# Mutating a minibinder against a bacterial SnoaL-like domain protein

The target is a bacterial SnoaL-like domain protein.

Target sequence: MVSNKVQRFLNSWKEGVIAIGKVYVNGGDYKKYAQEFISSHYAFSTEKVLFKPTFTKTKIFRNAQDEALSYFVKGDCEEDHGFALKPWEAITLKELNTIEENELIVAMGTLSFKPINLDQTTLVAFTFLLIDIDNALKIKVHHSSPVL

Starting binder: GLEEFVKKVKDEFEKKMTKKQFKYFLSYYYYLLDLEPDFDDLSPEEKLKIIEEMMKKALEYVFKNLGNNDPELDKELLKILEKLLKEYRKSQ

Folding the sequences together gives this model.
């Protein structure tokens, strides 16, 4: 079935995105939270990372850490509005499929994003290529698309 | 252009709204924009209509959830939006 390690990673990722948004609307240091979120979930410090976020249209790939940060919390990329700054009230895993080959784990599924105070959700299909670094899974490849 | 129009609206709304109201206004506006995957392919007139609609909906969500029963501010923001729309259309 689903690996407990993958489930713990997904829970940590979801909680991290929600936490950034909560810090933002409450006037805290949301950029620091986002830097820590990326460092703990994406393998930028030790690996090449490939990232296509859901809603990027001009700078499509965010393969550097500062470009990924800009997607989540609005940095230097003009098209960015801060994906984590909605804020999200809840992020729910709807489907998960995994392939484990050698030391690589592919996780492909759907996440439902519920913005605070709205009775609707945005469904996103994701693919993560995960690697184990010091007994923690980190993202090496992340591709996502909206499910309309 | 449209980017300058949007910036002017955001600047005026930021002056009038509380910090929390303005953050939620931006969040709702961009959430609605993300639901328009073909937005970049639209004509300038179609984009402007959608931007106006998204801003009005975002204001509605803010005042439903964070408005503190201040209908005068809600009406004032709608008047600001209409004024800036008129100015933009005259400059085209």
């Amino acid at each position: 079935m689903v690996s407990n390690k993958v489930q713990r990673f997904l829970n940590s990722w979801k909680e991290g995105v929600i936490a950034i948004g909560k810090v933002y609307v409450n006037g805290g240091d949301y950029k620091k939270y986002a830097q820590e979120f990326i460092s703990s979930h994406y393998a930028f410090s030790t690996e090449k990372v490939l990232f296509k976020p859901t809603f990027t249209k001009t700078k499509i790939f965010r393969n550097a850490q500062d470009e990924a940060l800009s997607y989540f919390v609005k940095g230097d990329c003009e098209e960015d509005h801060g994906f984590a700054l909605k804020p999200w009230e809840a992020i729910t895993l709807k489907e998960l499929n995994t392939i484990e080959e050698n030391e690589l784990i592919v996780a492909m599924g759907t996440l439902s994003f519920k913005p605070i105070n709205l009775d609707q959700t945005t469904l996103v299909a994701f693919t993560f290529l995960l690697i184990d670094i010091d007994n923690a899974l980190k993202i090496k490849v992340h591709h996502s698309s909206p499910v309309l | 252009g449209l980017e300058e129009f949007v910036k002017k609206v955001k600047d005026e709304f930021e002056k009038k709204m509380t910090k929390k109201q303005f953050k939620y206004f931006l969040s709702y506006y961009y959430y609605l924009l993300d639901l328009e995957p073909d937005f970049d392919d639209l004509s300038p007139e179609e984009k402007l209509k959608i931007i106006e609609e998204m801003m009005k909906k975002a204001l509605e969500y803010v005042f439903k959830n964070l408005g503190n029963n201040d209908p005068e501010l809600d009406k004032e923001l709608l008047k600001i939006l209409e004024k800036l729309l008129k100015e933009y259309r005259k400059s085209q």

Every interface here is a computed model, and every effect on binding is predicted from those models, not measured.

## Step 1: E3V/K23R/Y31M

Q: Binder Glu3 lies near the like-charged target Glu78, and binder Lys23 touches target Tyr24 and hydrogen-bonds to its backbone. Binder Tyr31, on helix 2, nestles among target Lys86, Trp88, Pro115, Leu118 and Gln120 and hydrogen-bonds to Thr122. What does E3V/K23R/Y31M do?

A: Predicted affinity falls sharply, and the starting design stays. The variant cannot be placed reliably on the target. Losing the well-connected Tyr31 ring is a plausible cause, but the three mutations are not tested separately.

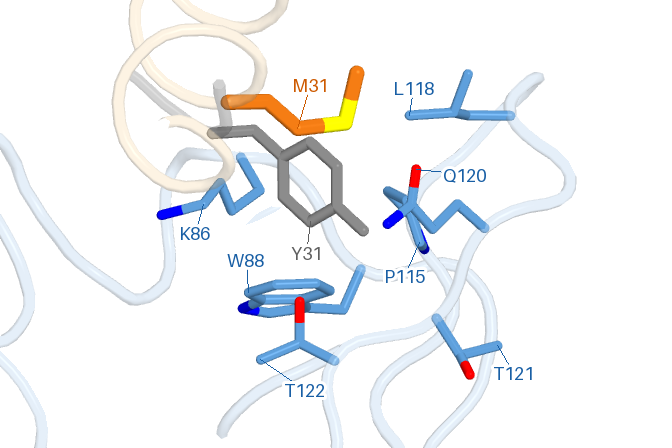
Y31M, with the old side chain gray, the new one orange and target residues, including Lys86, Trp88, Pro115 and Thr122, blue. Dashes in these pictures mark polar contacts in a single prediction; the text goes by what most predictions agree on, which may be fewer bonds.

## Step 2: N65K

Q: Asn65, on binder helix 3, rests against Asn117 in a target loop. How does N65K fare?

A: Predicted affinity rises greatly, making this the best design so far. The backbone of Lys65 hydrogen-bonds to target Asn117, which binder Leu66 now touches too. Binder Tyr61 replaces Tyr28 in bonding to the backbone of target Ile116, and binder Lys20 bonds to target Asn26. Binder Glu3 is no longer close to target Glu78, while binder Tyr31 loses target Leu118. The benefit seems to come from a resettled interface, as no salt bridge appears for the new lysine.

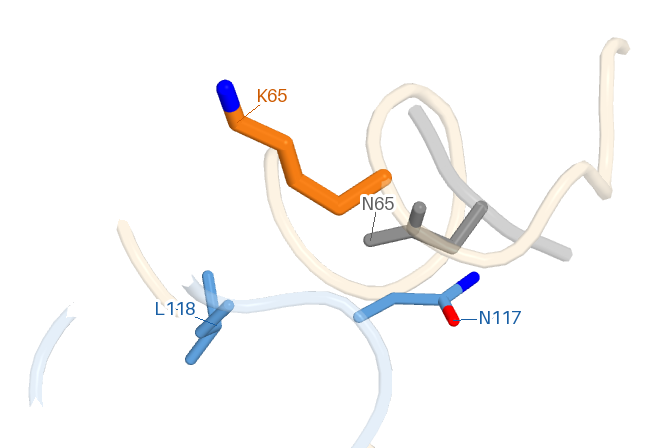
N65K beside target Asn117 and Leu118.

## Step 3: Y28L/Y30G

Q: On binder helix 2, Tyr28 leans on target Leu118 and Tyr30 on target His81. What follows from Y28L/Y30G?

A: The variant underperforms in silico by a wide margin and is dropped. No dependable binding arrangement emerges. Both rings are gone, and glycine tends to destabilize helices, but this step alone cannot apportion the loss.

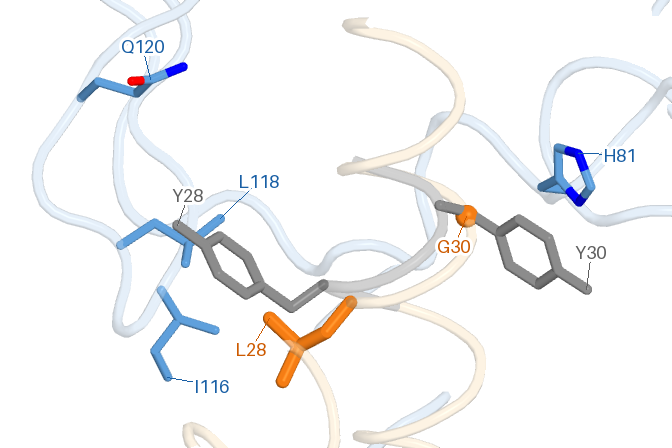
Y28L/Y30G with target His81, Ile116, Leu118 and Gln120.

## Step 4: Y24K/Y28H/E36Y

Q: Binder Tyr24 sits against target Val25, Pro87 and Ile116. Binder Tyr28 meets target Leu118, and Glu36, in a binder loop, grazes target Lys57. What is the effect of Y24K/Y28H/E36Y?

A: Predicted binding is greatly reduced, so none is kept. The binder's placement becomes uncertain. A charged lysine probably suits the nonpolar patch around binder position 24 poorly, though the other mutations may contribute.

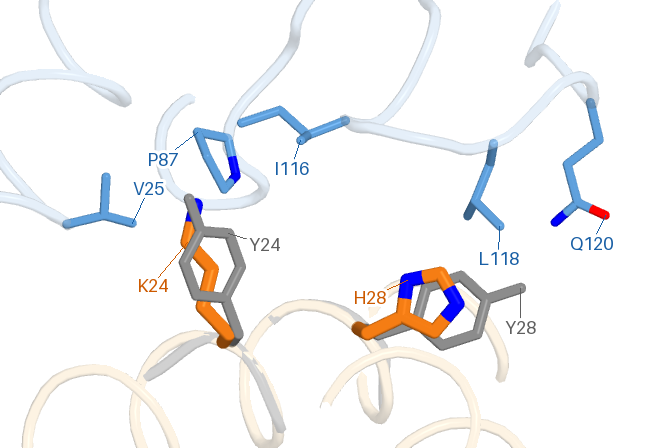
Y24K/Y28H laid onto the earlier design's pose, near target Val25, Pro87, Ile116 and Leu118.

## Step 5: K23F/Y24Q/Y61L

Q: Binder Lys23 bonds to the backbone of target Tyr24, while the binder's own Tyr24 covers target Val25, Pro87 and Ile116. Binder Tyr61 bonds to the Ile116 backbone and touches target Leu118. What happens with K23F/Y24Q/Y61L?

A: Predicted affinity is far lower, and the variant is discarded. There is no trustworthy model of its contacts. Phenylalanine and leucine side chains cannot supply the old hydrogen bonds, and glutamine offers less nonpolar surface than tyrosine, so any of the three could be responsible.

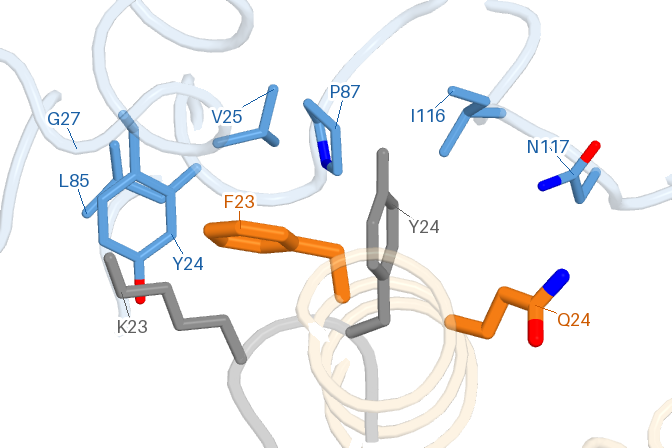
K23F/Y24Q near target Tyr24, Val25, Pro87 and Ile116.

## Step 6: K23N/S27G/D40Y

Q: Binder Lys23 still engages target Tyr24. One turn along, Ser27 bonds to the backbone of target Leu85 and touches Lys86, and binder loop residue Asp40 forms a salt bridge with target Lys57. How does K23N/S27G/D40Y compare?

A: It outperforms the best design so far in silico, and all three mutations carry forward. Asn23 keeps the backbone bond, adds another hydrogen bond to target Tyr24, and contacts both it and Val25. Gly27 only brushes Leu85 and Lys86, while Tyr40 lies against Lys57. Shorter side chains may let helix 2 fit more snugly, but no single mutation can be credited.

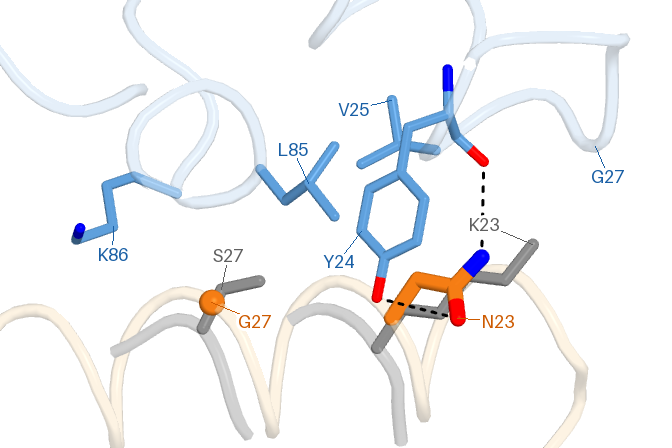
K23N/S27G with target Tyr24, Val25, Leu85 and Lys86.

## Step 7: D11E/N23M

Q: Asp11, on binder helix 1, has no lasting contact with the target, whereas binder Asn23 hydrogen-bonds to target Tyr24 and touches Val25. What does D11E/N23M bring?

A: The pair is predicted to boost binding and is adopted. Met23 lies against target Tyr24 and Val25 without hydrogen bonds, and binder Lys20 loses its bond to target Asn26. Glu11 stays off the interface. Methionine's flexible, nonpolar chain may suit this aromatic and aliphatic surface, although it is not tested alone.

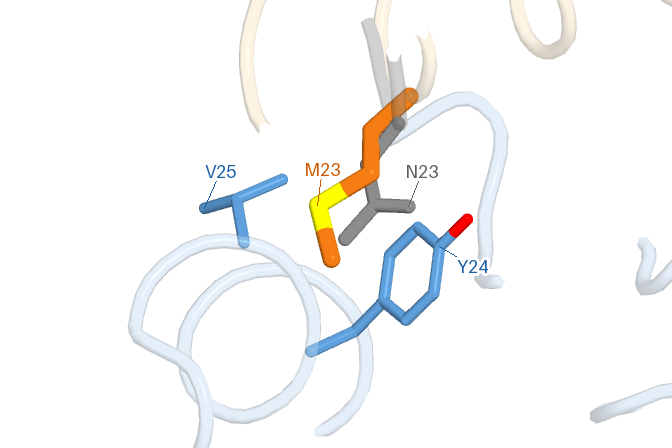
N23M beside target Tyr24 and Val25.

## Step 8: Y30G

Q: The ring of binder Tyr30 rests on target His81. What does Y30G do by itself?

A: Predicted affinity falls steeply, and Tyr30 stays. The variant finds no convincing position on the target. Here the loss belongs to one mutation, probably through the missing His81 contact, a floppier helix 2, or both. That helix already has a glycine at position 27.

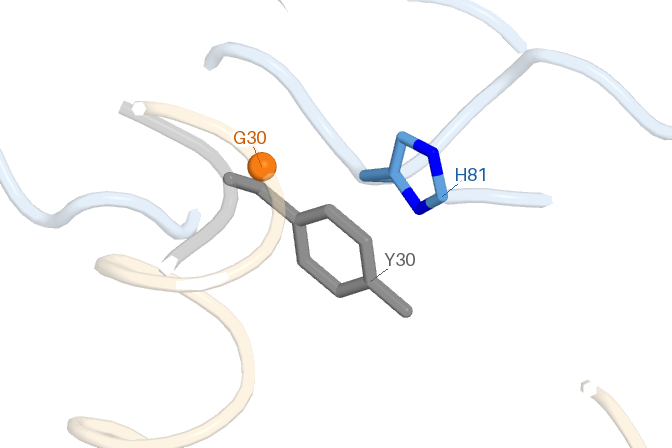
Y30G next to target His81.

## Step 9: Y29F/L33M

Q: On binder helix 2, Tyr29 makes no consistent target contact, and Leu33 only skims target His81. What comes of Y29F/L33M?

A: Predicted binding is essentially unchanged, and the pair is not retained. Phe29 remains uninvolved, and Met33 lightly touches target Lys57. These peripheral positions appear to tolerate conservative swaps.

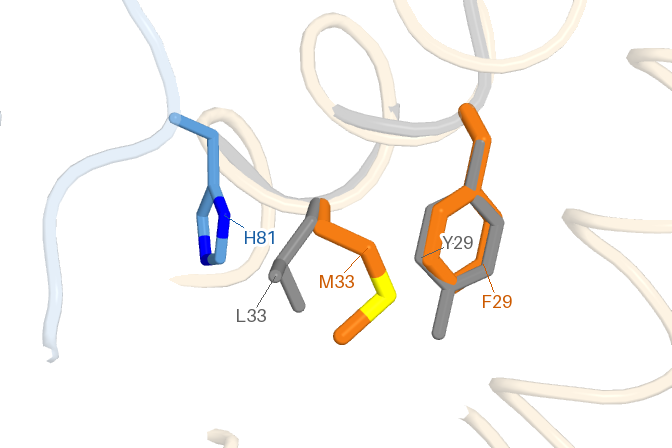
Y29F/L33M shown with target His81.

## Step 10: Y28L/Y30G

Q: Binder Tyr28 and Tyr30 still meet target Leu118 and His81, respectively. How does Y28L/Y30G fare with the mutations from steps 6 and 7 in place?

A: Predicted affinity is again much lower, and both tyrosines remain. Leu28 contacts target Asn117 and Leu118, but Gly30 scarcely reaches His81 and Lys86. Binder Tyr31 and Asp34 gain contacts, while binder Tyr61, Lys65 and Leu66 lose interactions with target Ile116 and Asn117. Step 8 suggests that Y30G is enough to explain the drop.

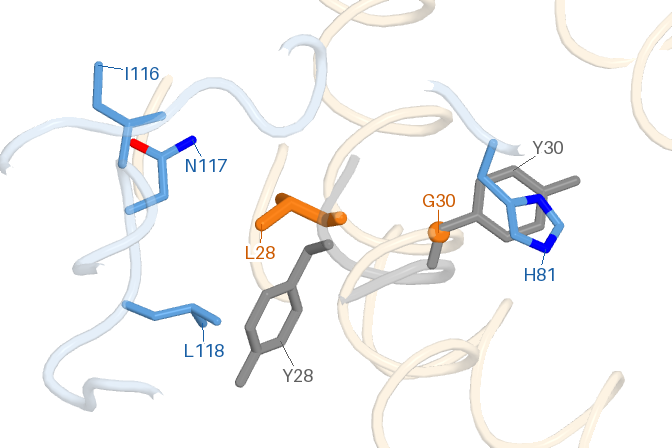
Y28L/Y30G with target His81, Ile116, Asn117 and Leu118.

## Step 11: Y30G/K49E/K79E

Q: Binder Tyr30 touches target His81, while Lys49 and Lys79, on binder helices 3 and 4, have no regular target partner. What is the result of Y30G/K49E/K79E?

A: The combination is predicted to diminish binding and is set aside. Neither glutamate engages the target, and Gly30 makes only glancing contact. Binder Leu33 meets His81, and binder Asp34 and Leu35 gain contacts with target Lys57 and Phe55, but binder Leu66 leaves target Ile116. The new contacts may partly offset the missing ring, since the loss is milder than in step 8.

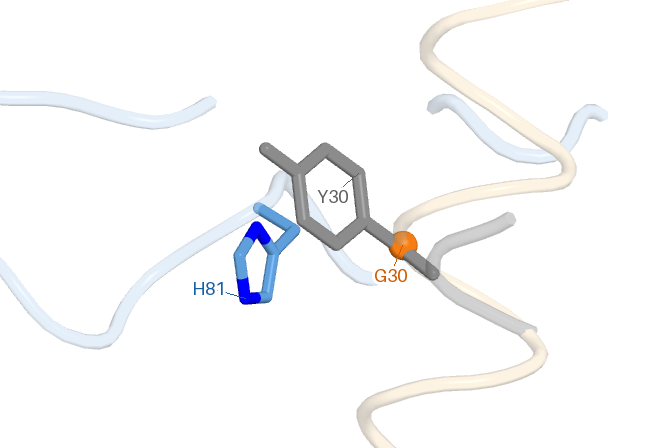
Y30G beside target His81.

## Step 12: M23N/Y30G/L32Y

Q: Binder Met23 covers target Tyr24 and Val25, binder Tyr30 meets target His81, and binder Leu32 has no stable target contact. Where does M23N/Y30G/L32Y lead?

A: Predicted binding is reduced, so the best design so far stands. Asn23 bonds to the backbone of target Tyr24, and Tyr32 stays unengaged. Binder Tyr29 and Leu33 now contact His81, which Gly30 hardly reaches. Binder Tyr31 loses its bond to target Thr122, and binder Leu66 loses target Ile116. Neighbouring side chains seem unable to stand in fully for Tyr30, though M23N may also cost something.

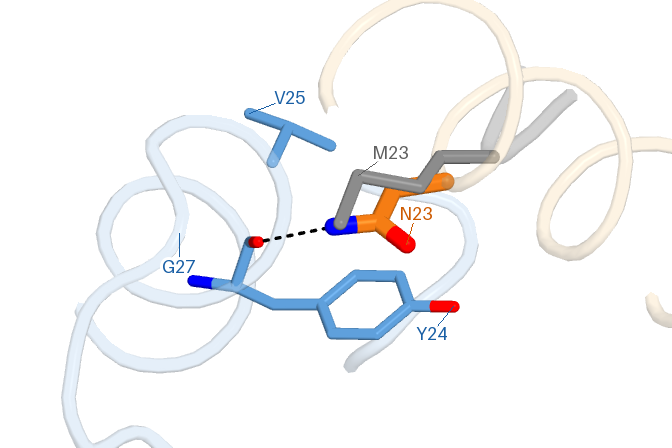
M23N with target Tyr24, Val25 and Gly27.

## Step 13: Y30G/L32Y/D74E

Q: Of binder Tyr30, Leu32 and Asp74 (on helix 4), only Tyr30 steadily touches the target, at His81. What about Y30G/L32Y/D74E?

A: This variant underperforms in silico and is not kept. Gly30 grazes target His81 and Lys86, Tyr32 grazes Leu118, and Glu74 finds no partner. Binder Tyr28 gains contacts with target Lys86, Pro87 and Pro115. However, binder Tyr31 loses its bond to target Thr122, and binder Leu66 parts from target Ile116 and Asn117. Y30G is again the likeliest cause.

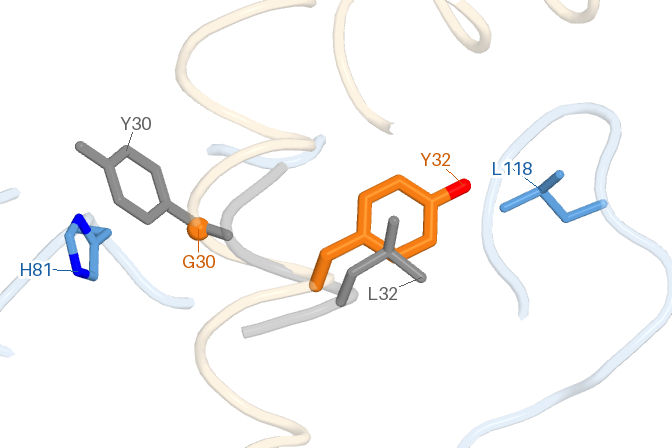
Y30G/L32Y near target His81 and Leu118.

## Step 14: Y28L

Q: Binder Tyr28 lies against target Leu118. What does Y28L do alone?

A: Predicted affinity is about the same, and Tyr28 is retained. Leu28 only brushes target Lys86 and Leu118, while binder Tyr31 now touches and hydrogen-bonds to target Gln120, perhaps compensating. Together with step 8, this points to Y30G as the main source of the loss in step 10.

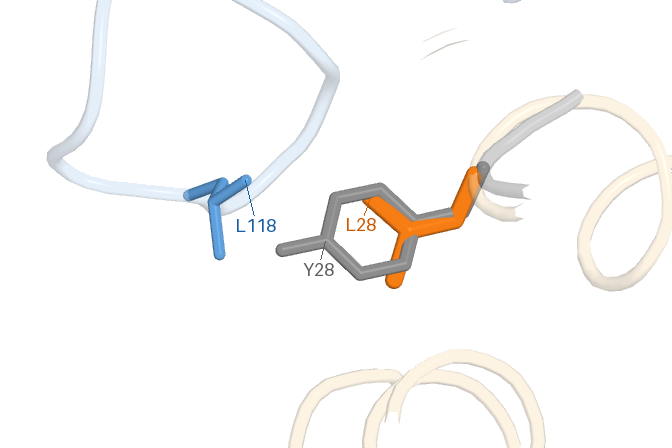
Y28L beside target Leu118.

## Step 15: Y40F

Q: Binder loop residue Tyr40 rests against target Lys57. What happens when Y40F removes its hydroxyl group?

A: Predicted binding holds roughly level, and Tyr40 stays. Phe40 contacts Lys57 as well, which suggests that the ring makes this interaction and the hydroxyl adds little.

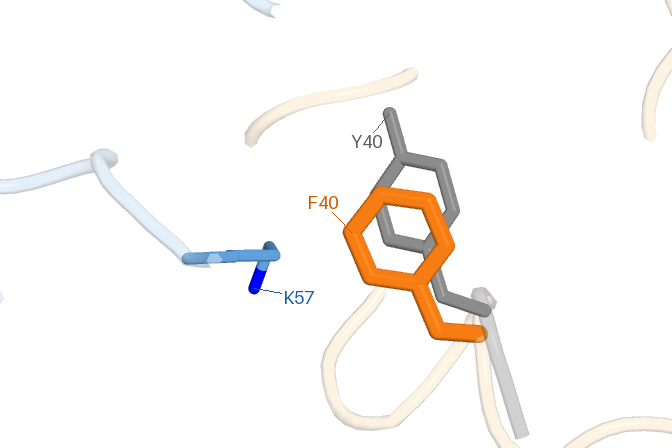
Y40F next to target Lys57.

## Step 16: M23N/E36V

Q: Binder Met23 sits on target Tyr24 and Val25, and binder Glu36 now has no persistent target contact. How does M23N/E36V turn out?

A: Predicted affinity is lower, and neither mutation is kept. Asn23 restores the hydrogen bonds to target Tyr24, and binder Lys20 regains target Asn26, while Val36 stays off the interface. Binder Tyr28 replaces Tyr61 in bonding to target Ile116, and binder Leu66 loses that residue. As in step 7, methionine seems preferable to asparagine despite making fewer hydrogen bonds, though both comparisons include a second mutation.

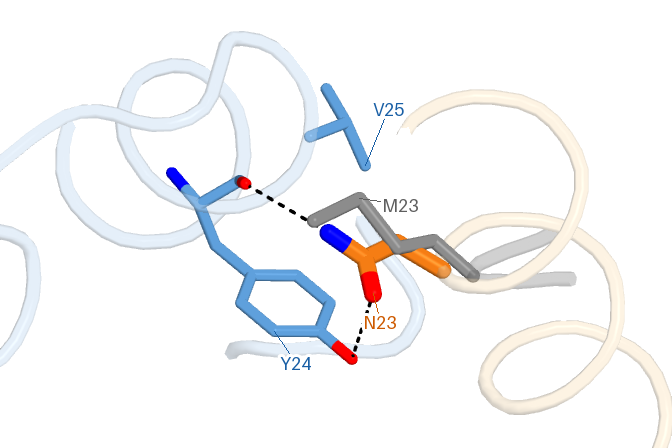
M23N beside target Tyr24 and Val25.

## The overall best design

The best design comes from step 7. It carries D11E/K23M/S27G/D40Y/N65K relative to the start, its predicted affinity is much higher, and its interface is modelled with confidence.

Final binder: GLEEFVKKVKEEFEKKMTKKQFMYFLGYYYYLLDLEPDFYDLSPEEKLKIIEEMMKKALEYVFKKLGNNDPELDKELLKILEKLLKEYRKSQ

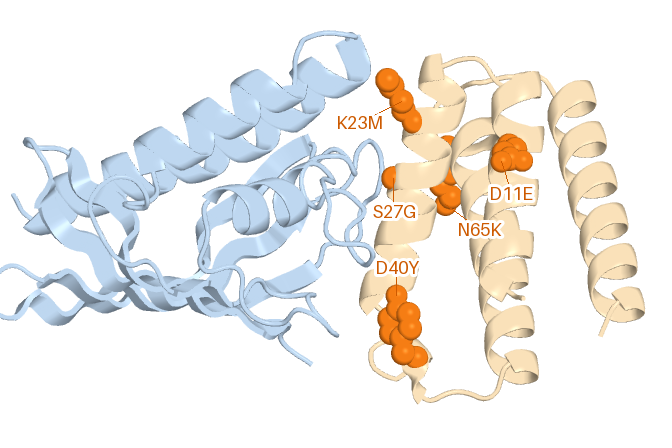
The whole final complex, with the target pale blue, the binder pale orange and side chains that differ from the start as orange spheres.

## What this target wants from a binder

The predictions favor an aromatic face on binder helix 2. Tyr30, against target His81, has the clearest support, although glycine is the only replacement tried. Binder Tyr24 covers target Val25, Pro87 and Ile116, and binder Tyr31 sits among target Lys86, Trp88 and Pro115 while bonding to Thr122. Both look worth keeping, though they are only mutated in combinations. Binder Asp34, never mutated, touches target Phe55 and pairs its negative charge with Lys86.

At the target's Ile116 to Leu118 loop, the models favor binder Tyr61, Lys65 and Leu66, and N65K is the only mutation that raises predicted affinity when tested alone. They also lean toward nonpolar methionine at binder position 23, and accept glycine at 27, leucine at 28 and either tyrosine or phenylalanine at 40.

The predictions argue against glycine at binder position 30 and, less directly, against lysine or glutamine at 24 and methionine at 31. Extra hydrogen bonds are no guarantee of higher predicted affinity, so they should not be pursued at the expense of this nonpolar fit.